The target is a polymerase beta nucleotidyltransferase domain-containing protein from a Latescibacteria bacterium.

Target sequence: MFLVKKRGNPRMIHASKMKTVRTTEEELEEVARQFDGREDVVAIYVFGSFVTRRKRPEDIDVCVITRRRLDLEGELEVAARFPDDVDVIFFYRLPVKVRFNVFRQGRPLLVNDEDALLEVKARTIRQYQDSYRWIQRYRLRWFK

Starting nanobody binder, numbered sequentially along the chain: EVQLVESGGGLVQAGGSLRLSCVASGITIRHHLMAWYRQPPGNERDWVATIDGGYTLYADSVKGRFTVSRDNAKNTLYLQMNSLEPEDTATYYCWDFQSKIWGQGTLVTVSS

Predicted starting complex, target first:
Amino acid sequence: MFLVKKRGNPRMIHASKMKTVRTTEEELEEVARQFDGREDVVAIYVFGSFVTRRKRPEDIDVCVITRRRLDLEGELEVAARFPDDVDVIFFYRLPVKVRFNVFRQGRPLLVNDEDALLEVKARTIRQYQDSYRWIQRYRLRWFK
Amino acid sequence: EVQLVESGGGLVQAGGSLRLSCVASGITIRHHLMAWYRQPPGNERDWVATIDGGYTLYADSVKGRFTVSRDNAKNTLYLQMNSLEPEDTATYYCWDFQSKIWGQGTLVTVSS
Repeated sequence: MFLVKKRGNPRMIHASKMKTVRTTEEELEEVARQFDGREDVVAIYVFGSFVTRRKRPEDIDVCVITRRRLDLEGELEVAARFPDDVDVIFFYRLPVKVRFNVFRQGRPLLVNDEDALLEVKARTIRQYQDSYRWIQRYRLRWFK
Repeated sequence: EVQLVESGGGLVQAGGSLRLSCVASGITIRHHLMAWYRQPPGNERDWVATIDGGYTLYADSVKGRFTVSRDNAKNTLYLQMNSLEPEDTATYYCWDFQSKIWGQGTLVTVSS
């Protein structure tokens, strides 16, 4: 009778995430090119584990920035183009702080409309600043 | 230490022009998203213009009159303000996205 070795013990929680994130950034770039010139897609960013070289359960691997909100069918169609081991989320579903960090920490895989993207960036920055306006006024008054 | 220092503000008559400078130290602004804001007397700080790479965006109230630009060799952001109106009176601030640092501001007063 042979003892069956316990599988994947030191990586049971973290290893499954590492093993399921097999897609390279180069492969993601190839997938993103399927959206080249698509009117409803402004840009696609890689974010989270691919940028930080770490994977956490709540990390967002790919962020899709669209010109308008998509219905469920549209979201599923877009997400289906990506490998199953890649987390895909839409920019409009993110909280403002996370949206801000997409631009601070993320990298673009595709940009279809640079002017629209800058409008999204500028709006996101203003929303982020409005969320912390009292802190910024405090700093301006006391750090002269 | 990261600093942004604005200069070039002053008193100007309506219809006139000014160029504001924002000199950065402690960071290289070459690839940074940067912006100009203004705070009119007694009012909240308003966005004016943003530059990111070769792309620019302007508030509707300043389009066609103001131009944001960057001189990478001097590590300096500029705001060229033409056809100034009394409503442009404000303290002008530059801001860097990456560092989240504000400058101290430079006062622009446009007289009628």

Every structure and outcome here is a computed prediction, and none comes from measurement.

Does a candidate with Asp52→Tyr, in the binder's CDR2 loop, bind more tightly than the starting design?

Prediction: No, less tightly. Asp52 forms a salt bridge with target Lys121, whereas the tyrosine candidate cannot be placed reliably on the target. Losing the charge pair is a plausible cause. The starting design remains the incumbent, the best so far.

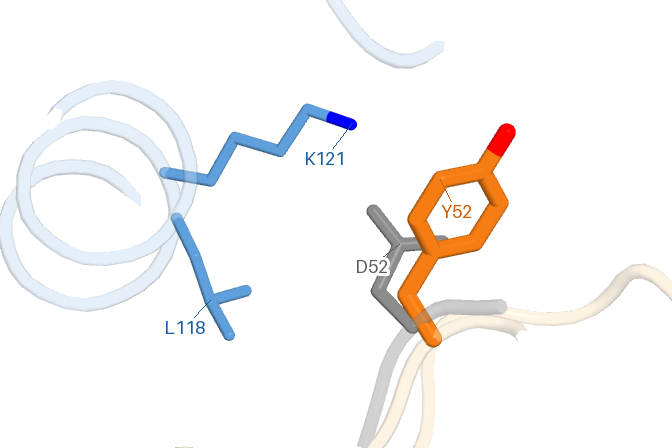
Asp52→Tyr is overlaid on the earlier pose near target Leu118 and Lys121, with the old side chain gray, the new one orange and target residues blue. These views use one predicted model apiece and draw its polar contacts as dashes; the text goes by what most predictions agree on, which may be fewer bonds.

What happens to binding when Tyr55→Phe is introduced in CDR2?

Prediction: Binding decreases. Tyr55 rests against target Glu114, and with phenylalanine the binder's placement becomes uncertain. The edit removes only a hydroxyl, which suggests that a wholly nonpolar ring suits this acidic neighbor poorly.

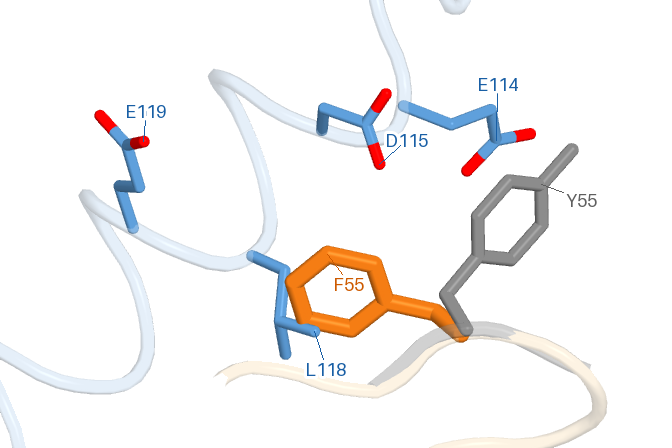
Tyr55→Phe is overlaid on the earlier pose beside target Glu114, Asp115, Leu118 and Glu119.

True or false: Leu33→Glu, in CDR1, costs the binder some of its binding.

Prediction: True, some binding is lost. Leu33 lies against target Lys121 and Ile125, and the candidate yields no dependable complex. Glutamate could in principle pair with the lysine, but its charge is probably unwelcome beside the nonpolar isoleucine.

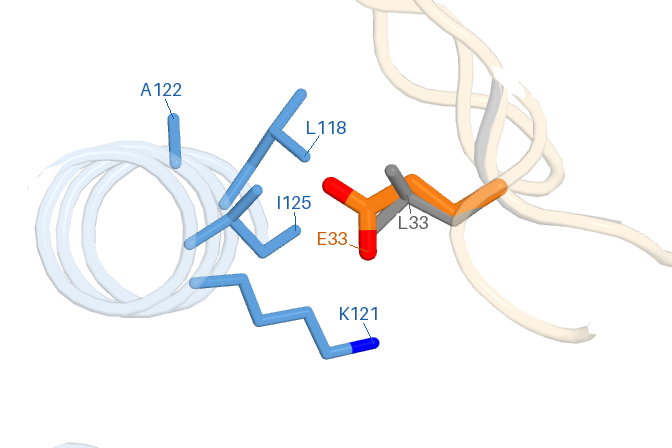
Leu33→Glu is superimposed on the earlier pose with target Leu118, Lys121, Ala122 and Ile125.

Is binding tighter or looser after Leu57→Asp in CDR2?

Prediction: Looser. Leu57 nestles against target Leu118 and Glu119. No trustworthy arrangement emerges with aspartate, which may both give up nonpolar contact and repel the target's glutamate.

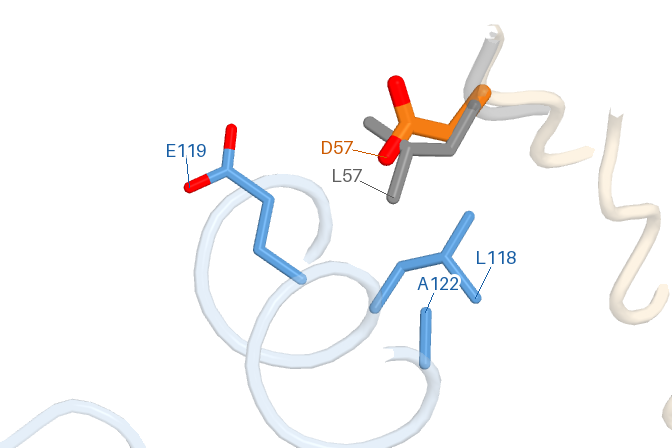
Leu57→Asp is laid onto the earlier pose beside target Leu118, Glu119 and Ala122.

Is the binder edit Leu57→Thr harmful or helpful to the complex?

Prediction: Harmful. Leucine's contacts with target Leu118 and Glu119 give way to an uncertain docking. Threonine is uncharged, so repulsion cannot be the whole story at this position. Its short, partly polar side chain probably fills leucine's space poorly.

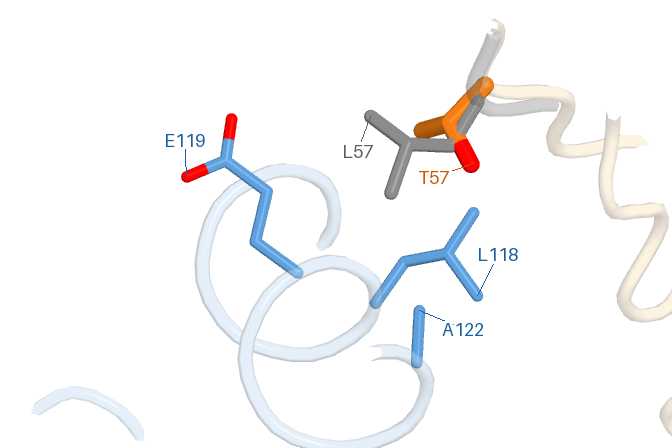
Leu57→Thr is laid onto the earlier pose beside target Leu118, Glu119 and Ala122.

Does the candidate with Lys100→Glu, in CDR3, bind more tightly than the incumbent?

Prediction: Yes, more tightly. Binder Lys100 touches target Phe100 but holds a positive charge near target Arg104. Glutamate contacts both and forms a salt bridge with the arginine, so relief of repulsion, the new attraction or both could account for the gain. Elsewhere, binder Glu44 gains a salt bridge to target Arg133, while binder Trp102 loses contact with target Gln129. This candidate becomes the incumbent.

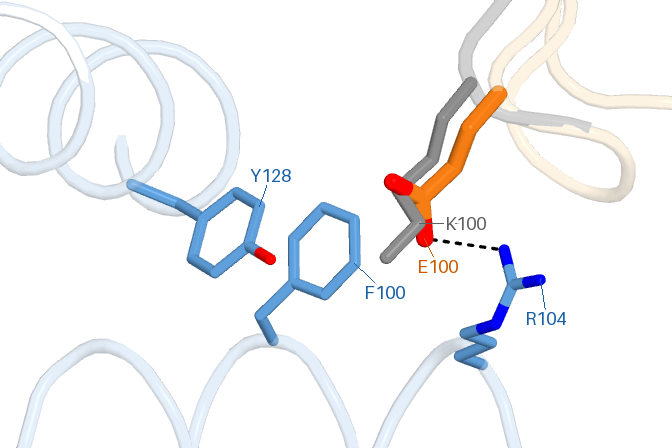
Binder Lys100→Glu is shown with target Phe100, Arg104 and Tyr128.

What happens to binding with Tyr55→Arg in CDR2?

Prediction: Binding increases greatly. Arginine keeps the contact that tyrosine makes with target Glu114 and adds a salt bridge to it. A long side chain with a positive tip appears well matched to this acidic part of the target helix. Arg55 joins Glu100 in the incumbent.

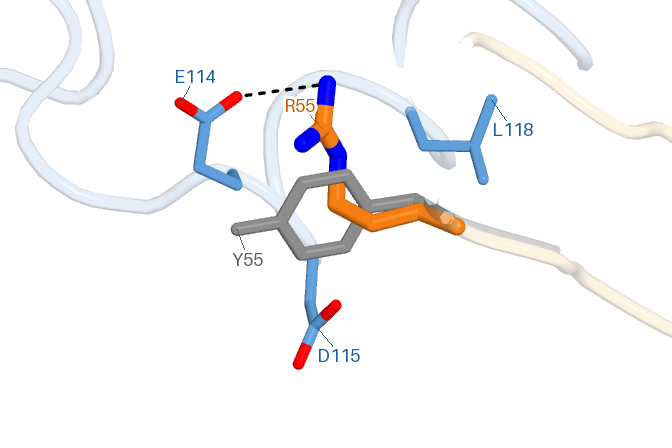
Tyr55→Arg is shown with target Glu114, Asp115 and Leu118.

True or false: the binder edit Arg55→Asn weakens binding.

Prediction: True, and by a large margin. Asparagine makes a hydrogen bond to target Glu114, but arginine's packing and salt bridge are gone. Polarity alone seems a poor substitute for reach and positive charge, and Arg55 stays.

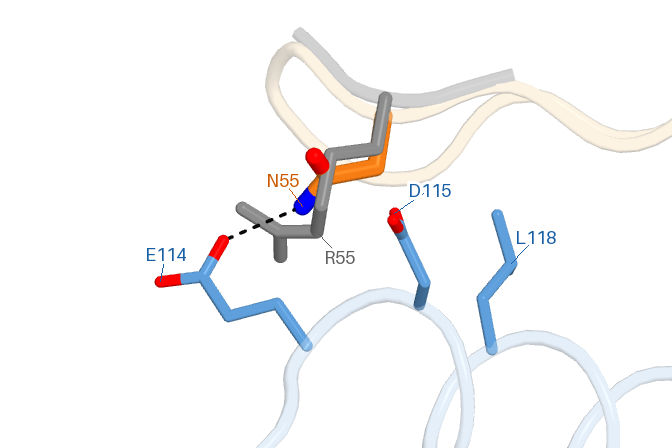
Arg55→Asn appears beside target Glu114, Asp115 and Leu118.

Is binding tighter or looser after Leu57→Met in CDR2?

Prediction: Much looser. Methionine touches target Leu118 and Glu119 just as leucine does, so the contacts do not explain the drop. Its flexible, unbranched chain may fit less snugly.

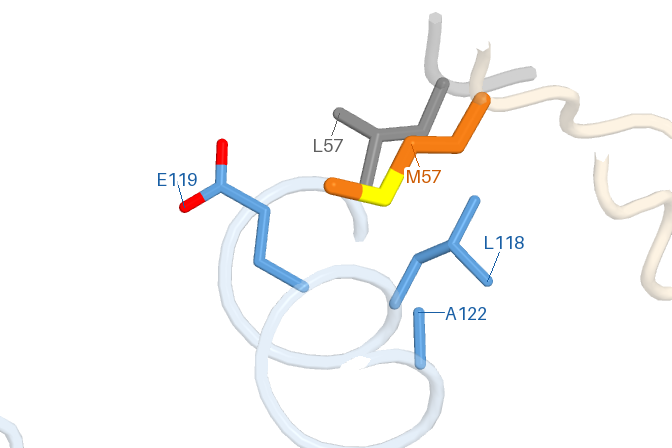
Leu57→Met appears beside target Leu118, Glu119 and Ala122.

Are His31→Asn in CDR1 and Gln98→Glu in CDR3, made together, harmful or helpful to the complex?

Prediction: Helpful. Binder position 31 has no lasting target contact before or after, and position 98 keeps its backbone hydrogen bond to target Arg104. The contacts therefore offer no explanation. Extra negative charge near the arginine might help, but neither edit can be credited alone. Both pass into the incumbent.

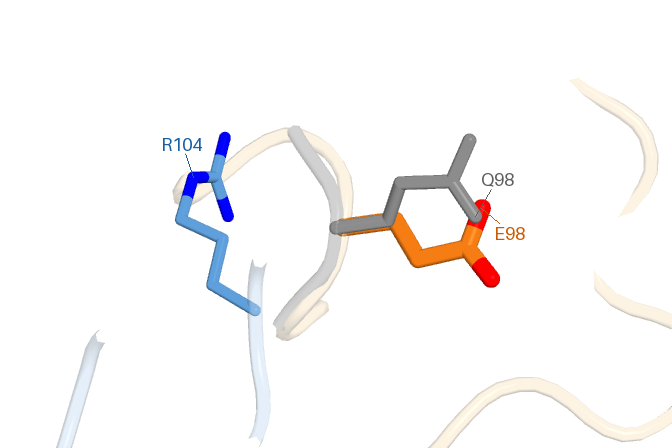
Gln98→Glu is shown with target Arg104.

Does a candidate combining Asp52→Tyr in CDR2 with Glu98→Asp in CDR3 bind more tightly than the incumbent?

Prediction: No, far less tightly. In the incumbent, Asp52 pairs with target Lys121 and Glu98 has a backbone hydrogen bond to target Arg104. The candidate has no reliable placement to compare. Asp52→Tyr is the likelier culprit, since it also sets back the starting design on its own, but the share due to Glu98→Asp is unknown.

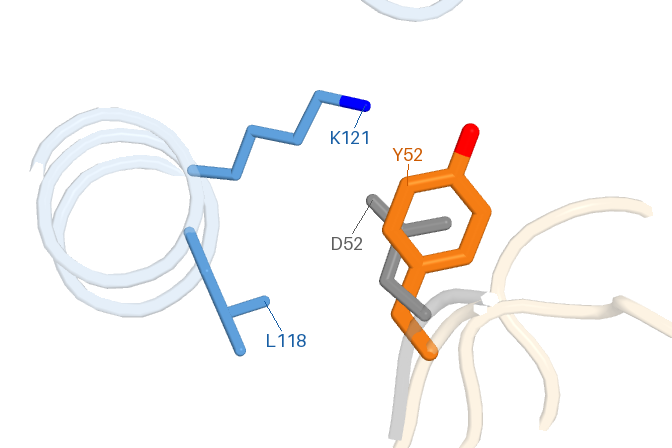
Asp52→Tyr is shown with target Leu118 and Lys121.

What happens to binding when Leu57→Met is made in the incumbent that now carries Asn31 and Glu98?

Prediction: Binding decreases. Once more, both side chains meet target Leu118 and Glu119, leaving no lost contact to blame. A setback in both backgrounds suggests that leucine's shape matters as well as its nonpolar character.

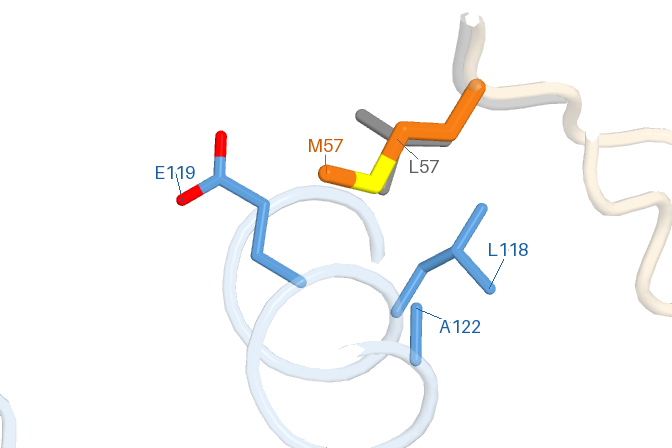
Leu57→Met is drawn with target Leu118, Glu119 and Ala122.

True or false: Glu100→Gln, in CDR3, costs the binder some of its binding.

Prediction: False; binding is about the same. Glutamine still lies against target Phe100 and Arg104, although the salt bridge disappears, as do the backbone hydrogen bonds from binder Phe97 and Glu98 to that arginine. This suggests that the earlier gain here owes more to removing lysine than to forming the bridge. The incumbent keeps Glu100.

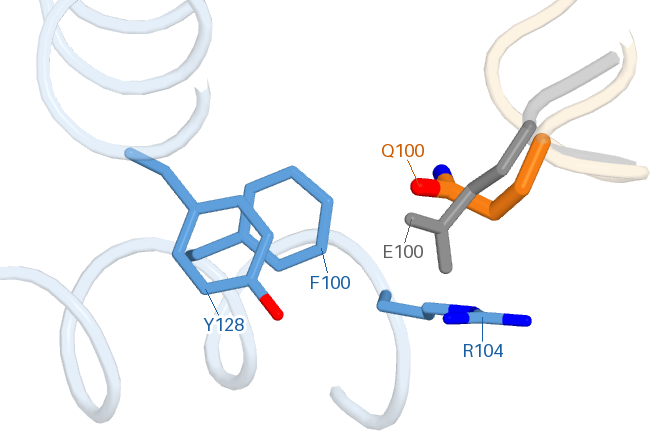
Binder Glu100→Gln is drawn with target Phe100, Arg104 and Tyr128.

Is binding tighter or looser after Leu57→Ala in CDR2 together with Phe97→Leu in CDR3?

Prediction: Much looser. Ala57 retains target Leu118 but no longer reaches Glu119. Leu97 keeps the ring's contacts with target Phe100, Phe103, Arg104 and Ile125, yet loses the backbone hydrogen bond to Arg104. Binder Trp47 also shifts from target Arg126 to Ala122, and binder Trp95 gains contact with target Phe100. This candidate alone cannot apportion the loss between the edits.

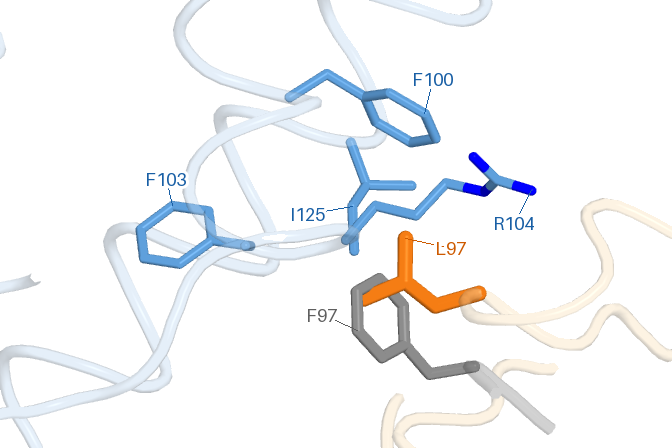
Phe97→Leu is shown among target Phe100, Phe103, Arg104 and Ile125.

Are Leu33→Ile in CDR1 and Glu100→Leu in CDR3 jointly harmful or helpful?

Prediction: Neither; the pair is roughly neutral. Ile33 keeps contact with target Lys121 but loses Ile125, while Leu100 sits against target Phe100 and Arg104 without a salt bridge. The bridge again looks dispensable, though the edits could be offsetting each other. Neither is carried forward.

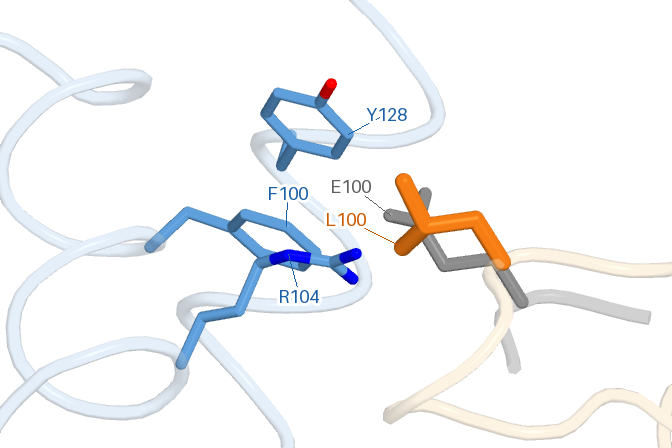
Binder Glu100→Leu appears with target Phe100, Arg104 and Tyr128.

Does a candidate with only the CDR2 edit Leu57→Ala bind more tightly than the incumbent?

Prediction: No, far less tightly. Alanine touches target Leu118 but loses Glu119, and binder Trp47 again trades target Arg126 for Ala122. The small side chain may leave a gap that lets the interface shift. This edit suffices for a large predicted loss, so the effect of Phe97→Leu remains unresolved.

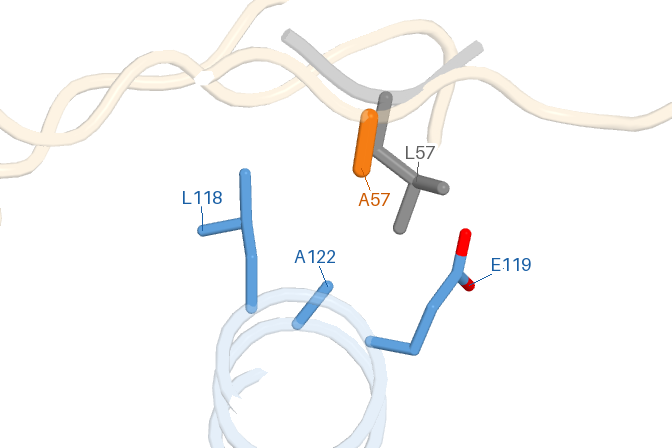
Leu57→Ala appears with target Leu118, Glu119 and Ala122.

What happens to binding when Thr50→Ile is introduced in CDR2?

Prediction: Binding decreases. Thr50 only grazes target Leu118 and Ala122, whereas isoleucine presses against Ala122. The firmer contact does not explain the loss, but the added bulk may crowd its neighbors, or threonine's hydroxyl may be useful within the binder.

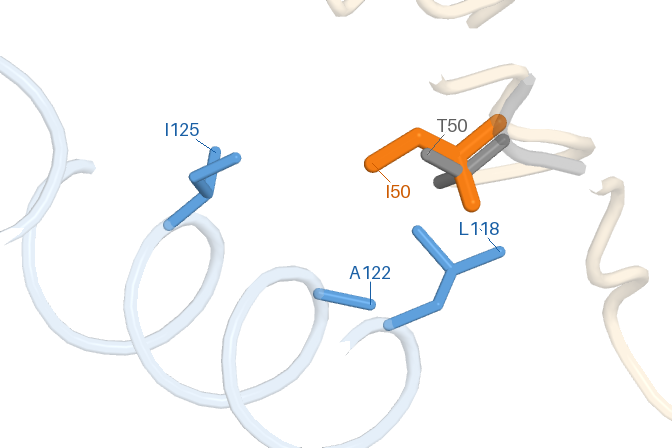
Thr50→Ile is shown with target Leu118, Ala122 and Ile125.

True or false: Leu57→Phe, in CDR2, costs the binder some of its binding.

Prediction: True, a great deal is lost. Leucine fits against target Leu118 and Glu119, while the phenylalanine candidate finds no convincing position on the target. A broad, rigid ring is probably the wrong shape for this space.

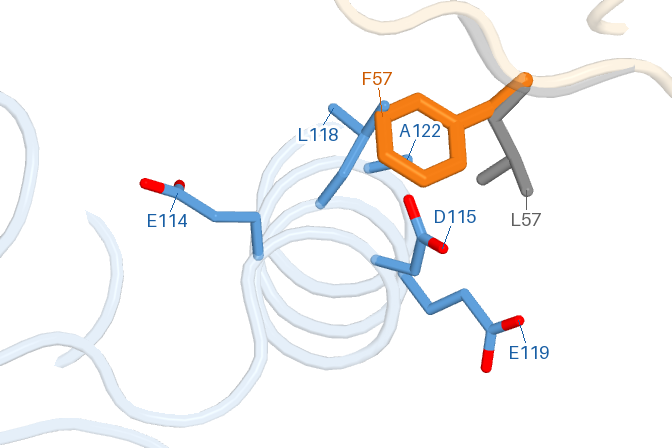
Leu57→Phe is overlaid on the earlier pose near target Glu114, Asp115, Leu118, Glu119 and Ala122.

The best design overall carries His31→Asn, Tyr55→Arg, Gln98→Glu and Lys100→Glu. It is predicted to bind far better than the starting design, and its interface is modelled with confidence.

Final sequence: EVQLVESGGGLVQAGGSLRLSCVASGITIRNHLMAWYRQPPGNERDWVATIDGGRTLYADSVKGRFTVSRDNAKNTLYLQMNSLEPEDTATYYCWDFESEIWGQGTLVTVSS

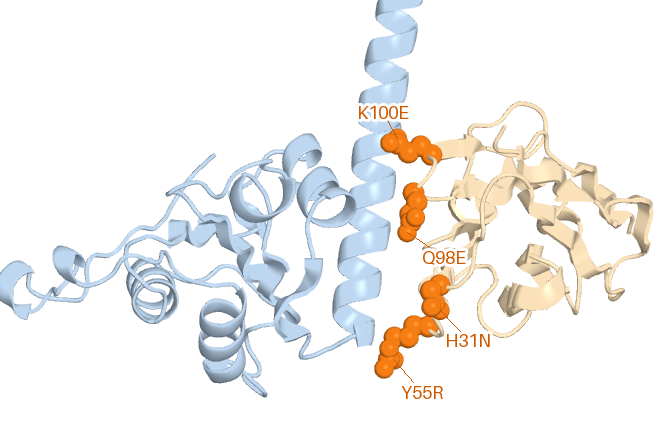
The whole final complex shows the target in pale blue and the binder in pale orange, with side chains that differ from the start as orange spheres.

The predictions favor a binder that matches the charges on the target's helices while preserving close nonpolar packing. Binder position 55 does best with long, positive arginine, which in the final model touches target Glu114 and forms its salt bridge with neighboring Asp115. Binder position 52 favors aspartate opposite target Lys121. Near target Arg104, binder position 100 does better without lysine, and glutamate and glutamine serve about equally. Asn31 and Glu98 are supported only as a pair.

Among the packing residues, binder position 57 favors leucine against target Leu118 and Glu119 over every replacement tried, whether smaller, polar, flexible or aromatic. Binder position 33 appears to need a nonpolar side chain near target Lys121 and Ile125. The binder's Phe97, Tyr37, Trp47, Trp95 and Trp102 also supply aromatic contacts in the final model, although none is tested alone. The edits to avoid, by these predictions, are replacing Leu57 and giving the binder glutamate at 33, isoleucine at 50, tyrosine at 52, or phenylalanine or asparagine at 55.